Researcher: What surface of the Streptomyces anti-sigma factor antagonist does this nanobody cover? Both chains are numbered sequentially, without an antibody scheme.

Target: MTAVPSVRRADDCGAWAVVILTGEVDLALAPALREIVDALIADGRARIVLDLEDVSFMDSSALGVLVYAMRQAEALGGALRLAGPCEQVRRMLELTGLDTVVQVFARVAAACDHPDL

Starting nanobody: QVQLVESGGGMVQPGGSLRLSCAASGFTISKYINSWVRRAPGKGPEWVSDIFLIGTFLYYADSVKGRFTISRDNAKNTLYLQMNSLKPEDTALYYCVKDALIDGNRELSWGQGTQVTVSS

The predicted pose of the binder on its target:
């Protein structure tokens, strides 16, 4: 069965703050994700990687928080990057067009190594 | 040639309304995420609203939720921002922005901006 949904900080990866999401990320988990993003932004951490490797599902509520995080980070001169999305998440990113404005990587290490430019 | 031309700004009293327009040429707006971004005096840019490829998937900054409405008219290739219940803190230069990744990197195309001033 799917893992228990959760959101947590991981160790930084260079200048990037890493947030690990697990399980089904929907309306129930969206507030917890928003809360971690708000804390990062308040701390001036504007380079954020979301590790989606263990995420099995995202809906429009979850994607709305991704847009929020992206725009908050960009307002501080940073960026949001996504790592390891599964097929369902990739389809949702494509359907909304979010994949045309958010950088997506196979793994966290790749997201952290990519130049800002 | 990609061009974004904003209009509809002006001076208005608190509580008033304005409708901003952004005429796009050189690309089809429905194929991209389109945004309104504002810069208040002495502040960095704030992303106000986004409209996505699915025109019902929208984003609003918390500061404008319930007061501003983004929309687009694909036939006119035009983006709009309806601004109601305006407050002095909404005073800013408002830009229409085309947002896209090119070769994996973000590229933004900006209009010239239209000034909105809210004061009594």
């Amino acid at each position: 069965m799917t893992a228990v949904p959760s959101v947590r900080r991981a160790d930084d990866c260079g200048a990037w703050a890493v947030v690990i999401l697990t399980g089904e990320v929907d309306l129930a988990l969206a507030p917890a994700l928003r809360e971690i993003v708000d804390a990062l932004i308040a701390d001036g951490r504007a380079r954020i990687v979301l590790d989606l490797e263990d995420v099995s599902f995202m809906d429009s509520s979850a994607l709305g928080v991704l847009v929020y995080a992206m725009r908050q980070a960009e307002a501080l001169g940073g960026a949001l990057r996504l790592a390891g999305p599964c097929e369902q998440v990739r389809r949702m990113l494509e359907l909304t067009g979010l994949d045309t404005v958010v950088q997506v990587f196979a793994r966290v290490a790749a997201a952290c190594d990519h130049p800002d430019l | 040639q990609v061009q974004l031309v904003e209009s509809g700004g002006g001076m208005v009293q608190p509580g008033g309304s304005l409708r901003l327009s952004c005429a796009a040429s050189g690309f089809t707006i429905s194929k991209y995420i389109n945004s309104w971004v504002r810069r208040a005096p002495g502040k960095g840019p704030e992303w106000v609203s986004d409209i996505f490829l699915i025109g019902t998937f929208l984003y609003y900054a918390d500061s404008v939720k319930g007061r501003f409405t983004i929309s687009r008219d694909n036939a006119k290739n035009t983006l709009y921002l309806q601004m109601n219940s305006l407050k002095p803190e909404d005073t800013a230069l408002y830009y229409c922005v085309k947002d896209a990744l090119i070769d994996g990197n973000r590229e933004l195309s900006w209009g010239q901006g239209t000034q909105v001033t809210v004061s009594s």

Modeller: It covers a largely helical face, where the target's hydrophobic V67, L98 and V101 lie beside its charged R71 and E74. Every structure and outcome here is predicted, and none is measured.

Researcher: The starting design is our first incumbent. Do the edits D50T and R106I sacrifice binding strength?

Modeller: Yes, predicted strength falls sharply. In the incumbent, D50 in CDR2 forms a salt bridge with target R71, and R106 in CDR3 forms one with target E74. Neutral replacements cannot keep those bridges, but the variant has no reliable pose, and neither edit can be blamed alone.

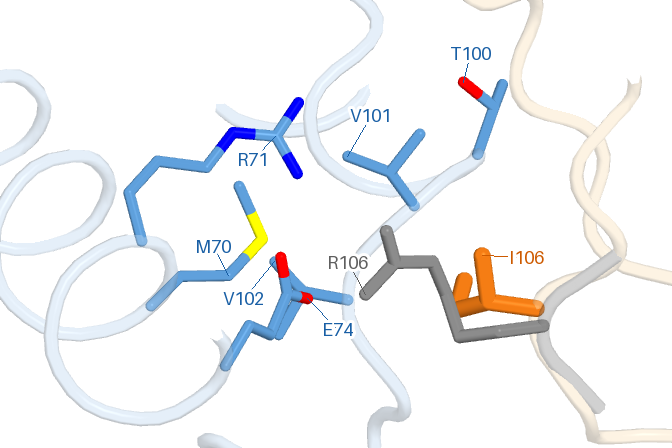
R106I laid onto the incumbent's pose, with the old side chain gray, the new one orange, and target residues including R71 and E74 blue. Dashes in these pictures mark polar contacts in a single prediction; the description keeps to bonds found in a majority of the models.

Researcher: What's the effect of I33V with A100V?

Modeller: Positive, and strongly so in the prediction, making this the incumbent. Binder position 33 in CDR1 still rests against target V101, while position 100 in CDR3 still only grazes target T100 and V101. These unchanged contacts don't explain the gain.

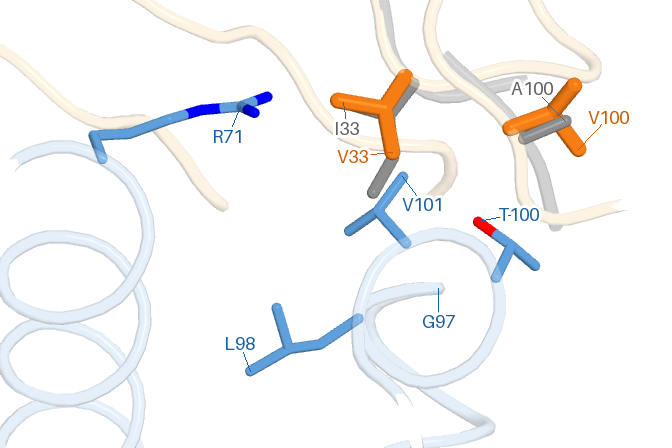
I33V and A100V near target T100 and V101.

Researcher: Briefly, how does V33W change binding?

Modeller: It severely erodes predicted binding. Valine touches only target V101, whereas tryptophan also reaches V67, G97 and L98. Meanwhile, binder F52 loses target V67 and L98, and binder Y59 loses target R71, suggesting that the bulky ring crowds out its neighbours.

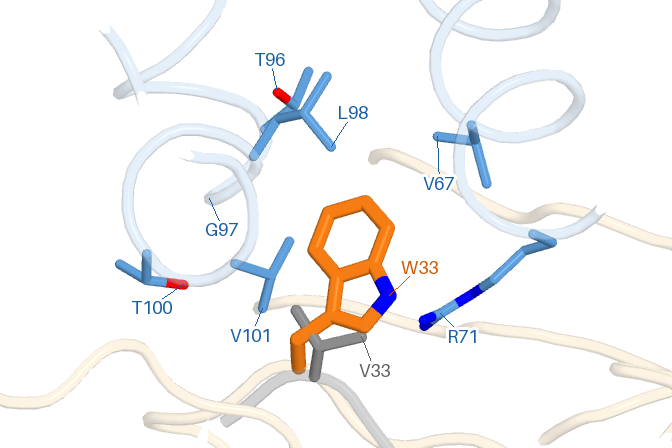
V33W among target V67, G97, L98 and V101.

Researcher: How do L101N and R106W alter recognition of the target?

Modeller: Modelled recognition becomes much worse. Binder position 101 keeps its backbone hydrogen bond to target T100, but its packing shrinks from target residues 100 through 103 to V101 alone. Tryptophan touches target E74 without arginine's salt bridge, and hydrogen bonds to target R71, V101 and Q103 disappear. Either edit could be responsible.

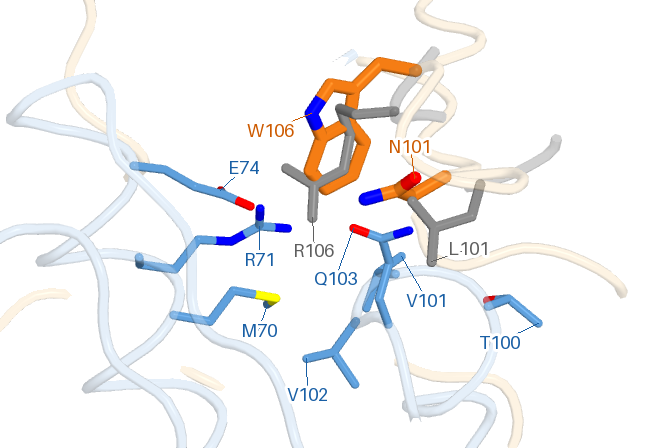
L101N and R106W with target E74 and T100 through Q103.

Researcher: Does F52N cost binding strength?

Modeller: Yes, a great deal is predicted to go, and the variant cannot be placed confidently. The incumbent's CDR2 phenylalanine lies against target V67, T96 and L98. A small, polar asparagine probably covers that mostly nonpolar patch poorly.

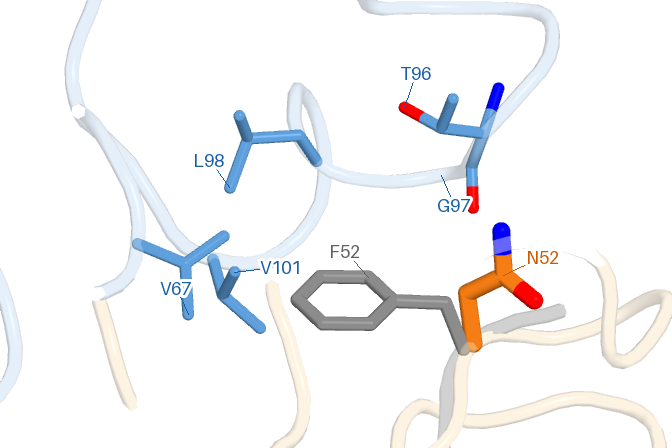
F52N laid onto the incumbent's pose, near target V67, T96 and L98.

Researcher: What's the short verdict on S35Y with F52R?

Modeller: Strongly negative, by prediction. The pair replaces a CDR1 serine that hydrogen-bonds to target R71 with a large ring, and swaps the binder's F52 for a charged chain. Crowding and buried charge are plausible causes, though no dependable pose emerges to support either.

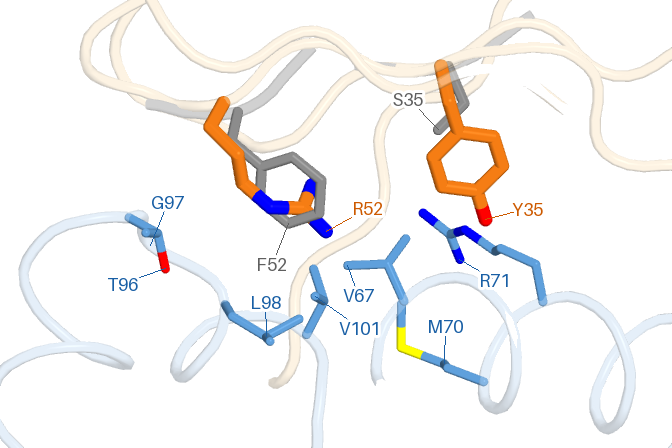
F52R and S35Y laid onto the incumbent's pose, near target V67, R71 and L98.

Researcher: What does G104H do to binding?

Modeller: It leaves predicted binding about as is, so the incumbent stays. Histidine keeps glycine's backbone hydrogen bond to target Q103 and adds contact with target F105 and H114. That extra reach from CDR3 apparently buys little.

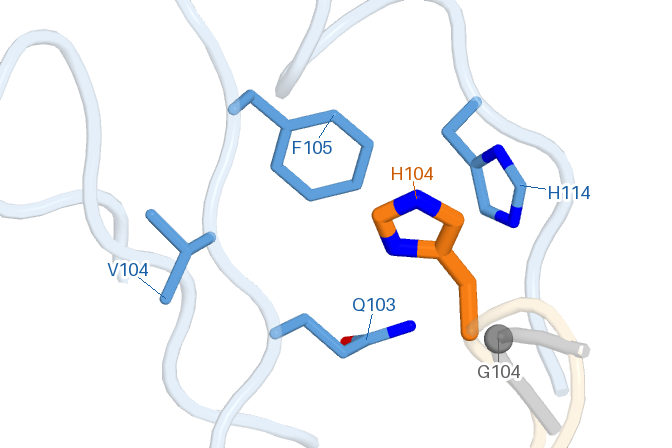
G104H beside target Q103, F105 and H114.

Researcher: What happens to recognition with S35K and G104Q?

Modeller: It worsens greatly in the model. Lysine gains a salt bridge to target E74, but puts positive charge beside target R71, serine's former partner. Binder F57 also loses target L63, G64 and V67. Glutamine reaches target F105 and H114 much as histidine does, so I suspect the lysine, although this trial doesn't isolate it.

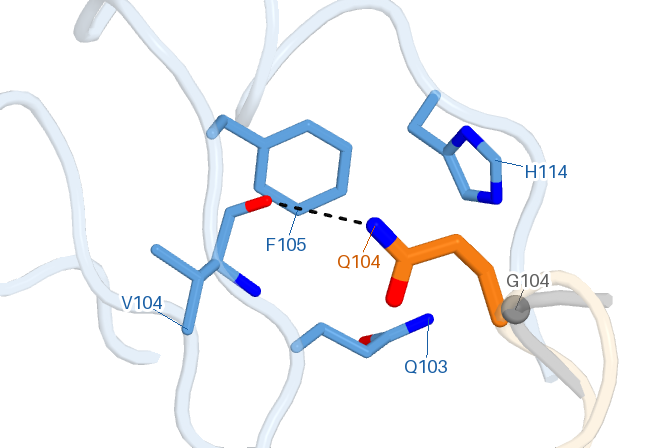
G104Q beside target Q103, V104, F105 and H114.

Researcher: Do F57P and L101Y give up any strength?

Modeller: No, predicted strength is roughly preserved, and the incumbent stands. Proline in CDR2 keeps target L63, G64 and T96 but loses V67. Tyrosine retains leucine's backbone bond to target T100 and its packing against V101, V102 and Q103, so another large side chain seems acceptable there.

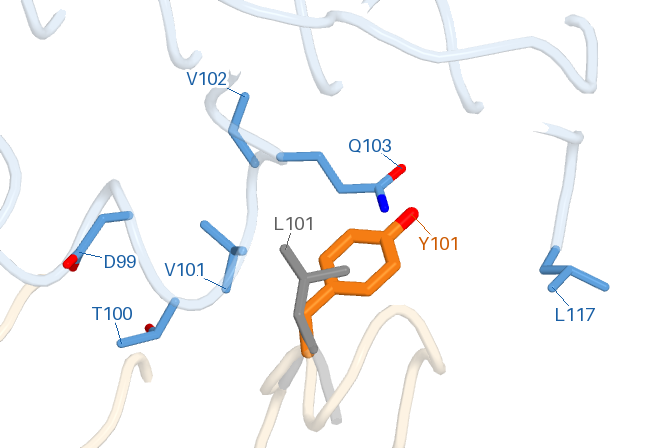
L101Y along target T100 through Q103.

Researcher: How do F52H and G104I affect binding?

Modeller: Negatively, by a wide predicted margin. Histidine is more polar than phenylalanine and may suit target V67 and L98 less well, while isoleucine could restrict the CDR3 backbone that bonds to target Q103. Without a trustworthy pose, both remain guesses.

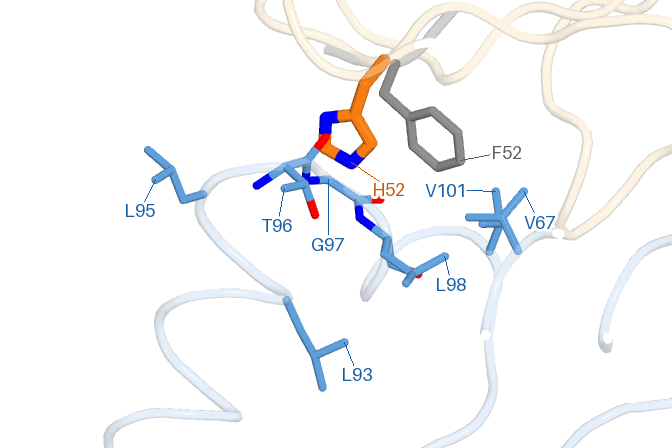
F52H laid onto the incumbent's pose, near target V67, T96 and L98.

Researcher: Sum up how L101S with N105M changes binding.

Modeller: It erodes predicted binding. Serine keeps the backbone bond to target T100 but, of leucine's packing partners, retains only V101. Binder position 105 touches target L117 either way. Lost hydrophobic coverage is a likely cause, though the edits aren't separated.

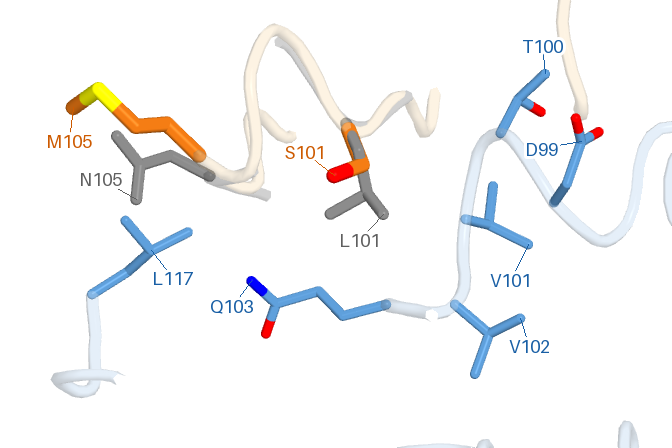
L101S and N105M near target T100, V101 and L117.

Researcher: How is recognition affected by F57T with N105L?

Modeller: It is essentially unchanged in the prediction, and neither edit is kept. Threonine has no lasting contact where phenylalanine meets target L63, G64, V67 and T96. Leucine, like asparagine, touches target L117. Either the ring is dispensable here or leucine compensates.

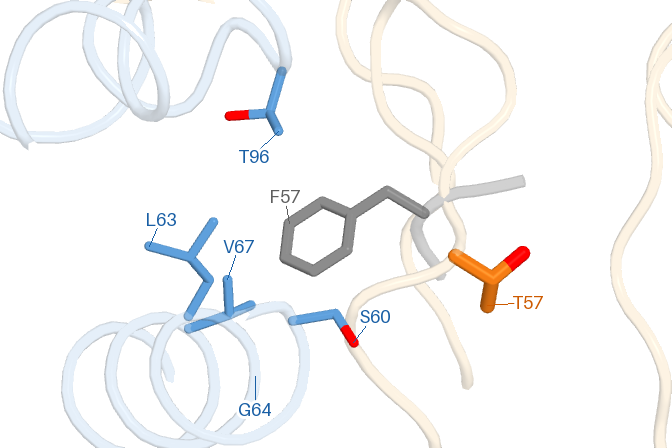
F57T facing target L63, G64, V67 and T96.

Researcher: Does N34T sacrifice strength?

Modeller: No, predicted strength improves, and this becomes the incumbent. Neither residue at this CDR1 position steadily touches the target. Elsewhere, binder R106 gains packing against target E74, and binder S35 loses its hydrogen bond to target R71. The benefit may be indirect, perhaps through loop shape.

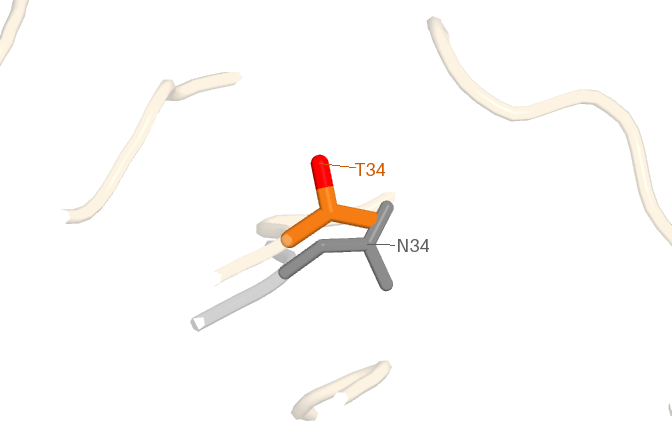
N34T, with no target residue close enough to draw.

Researcher: What's the effect of I54L with N105R?

Modeller: Positive, as computed, and both edits join the incumbent. Leucine in CDR2 keeps isoleucine's packing against target L95 and T96 and adds a hydrogen bond between its backbone and that of T96. Arginine rests on target L117, which asparagine by now only brushes. Either could supply the gain.

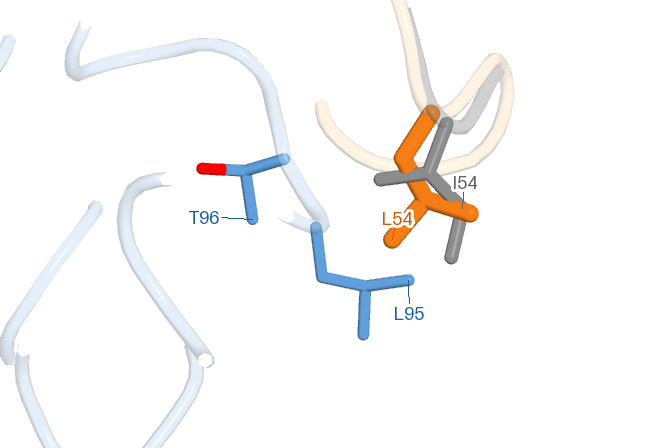
I54L beside target L95 and T96.

Researcher: Briefly, what does R106Q do to binding?

Modeller: It leaves expected binding much the same, so arginine stays. Glutamine trades the salt bridge with target E74 for a hydrogen bond and loses the bond to target V101's backbone. It also removes a positive charge near target R71, which may offset those losses.

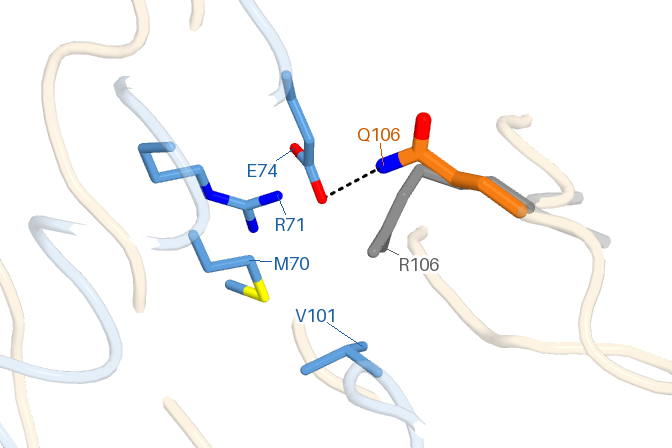
R106Q near target R71, E74 and V101.

Researcher: How do F57T and R105M alter recognition?

Modeller: Predicted recognition worsens. Threonine again gives up the ring's contacts, while methionine keeps arginine's contact with target L117. Binder L54 also loses its packing and backbone bond with target T96. Since F57T is tolerated alongside N105L, the cost may depend on the residue at binder position 54 or 105.

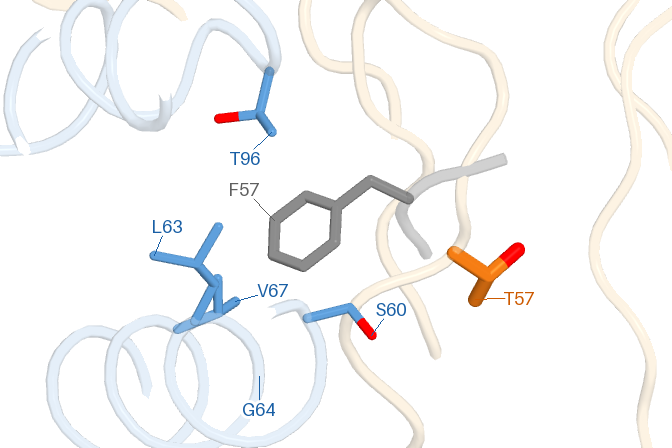
F57T opposite target L63, G64, V67 and T96.

Researcher: Which design ranks best overall?

Modeller: The one carrying I33V, N34T, I54L, A100V and N105R. Its predicted binding is far better than the starting design's, and its interface is modelled with confidence.

Its sequence: QVQLVESGGGMVQPGGSLRLSCAASGFTISKYVTSWVRRAPGKGPEWVSDIFLLGTFLYYADSVKGRFTISRDNAKNTLYLQMNSLKPEDTALYYCVKDVLIDGRRELSWGQGTQVTVSS

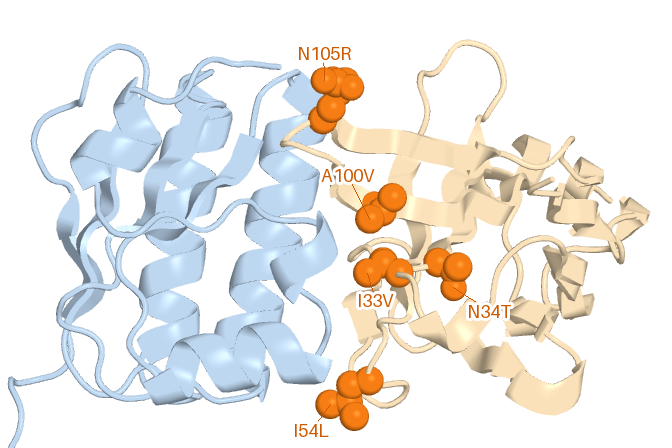
The final complex, with the target pale blue, the binder pale orange, and side chains that differ from the start as orange spheres.

Researcher: What does this target want from a binder?

Modeller: The predictions favor phenylalanine at binder position 52, over target V67 and L98, with a compact residue at 33, best seen as valine paired with binder V100. They favor a large side chain such as leucine at binder 101, threonine at 34, and L54 together with R105. The best design also keeps backbone bonds to target T96 and T100, and sets its acidic D50 and D99 against target R71.

Binder 106 can meet target E74 with arginine or glutamine, while binder 57 and 104 tolerate some changes, depending on context. On the binder, the predictions argue against tryptophan at 33 and polar residues at 52. From paired edits only, they also discourage small polar residues at 101, lysine or tyrosine at 35, and removing the charges at 50 and 106 together.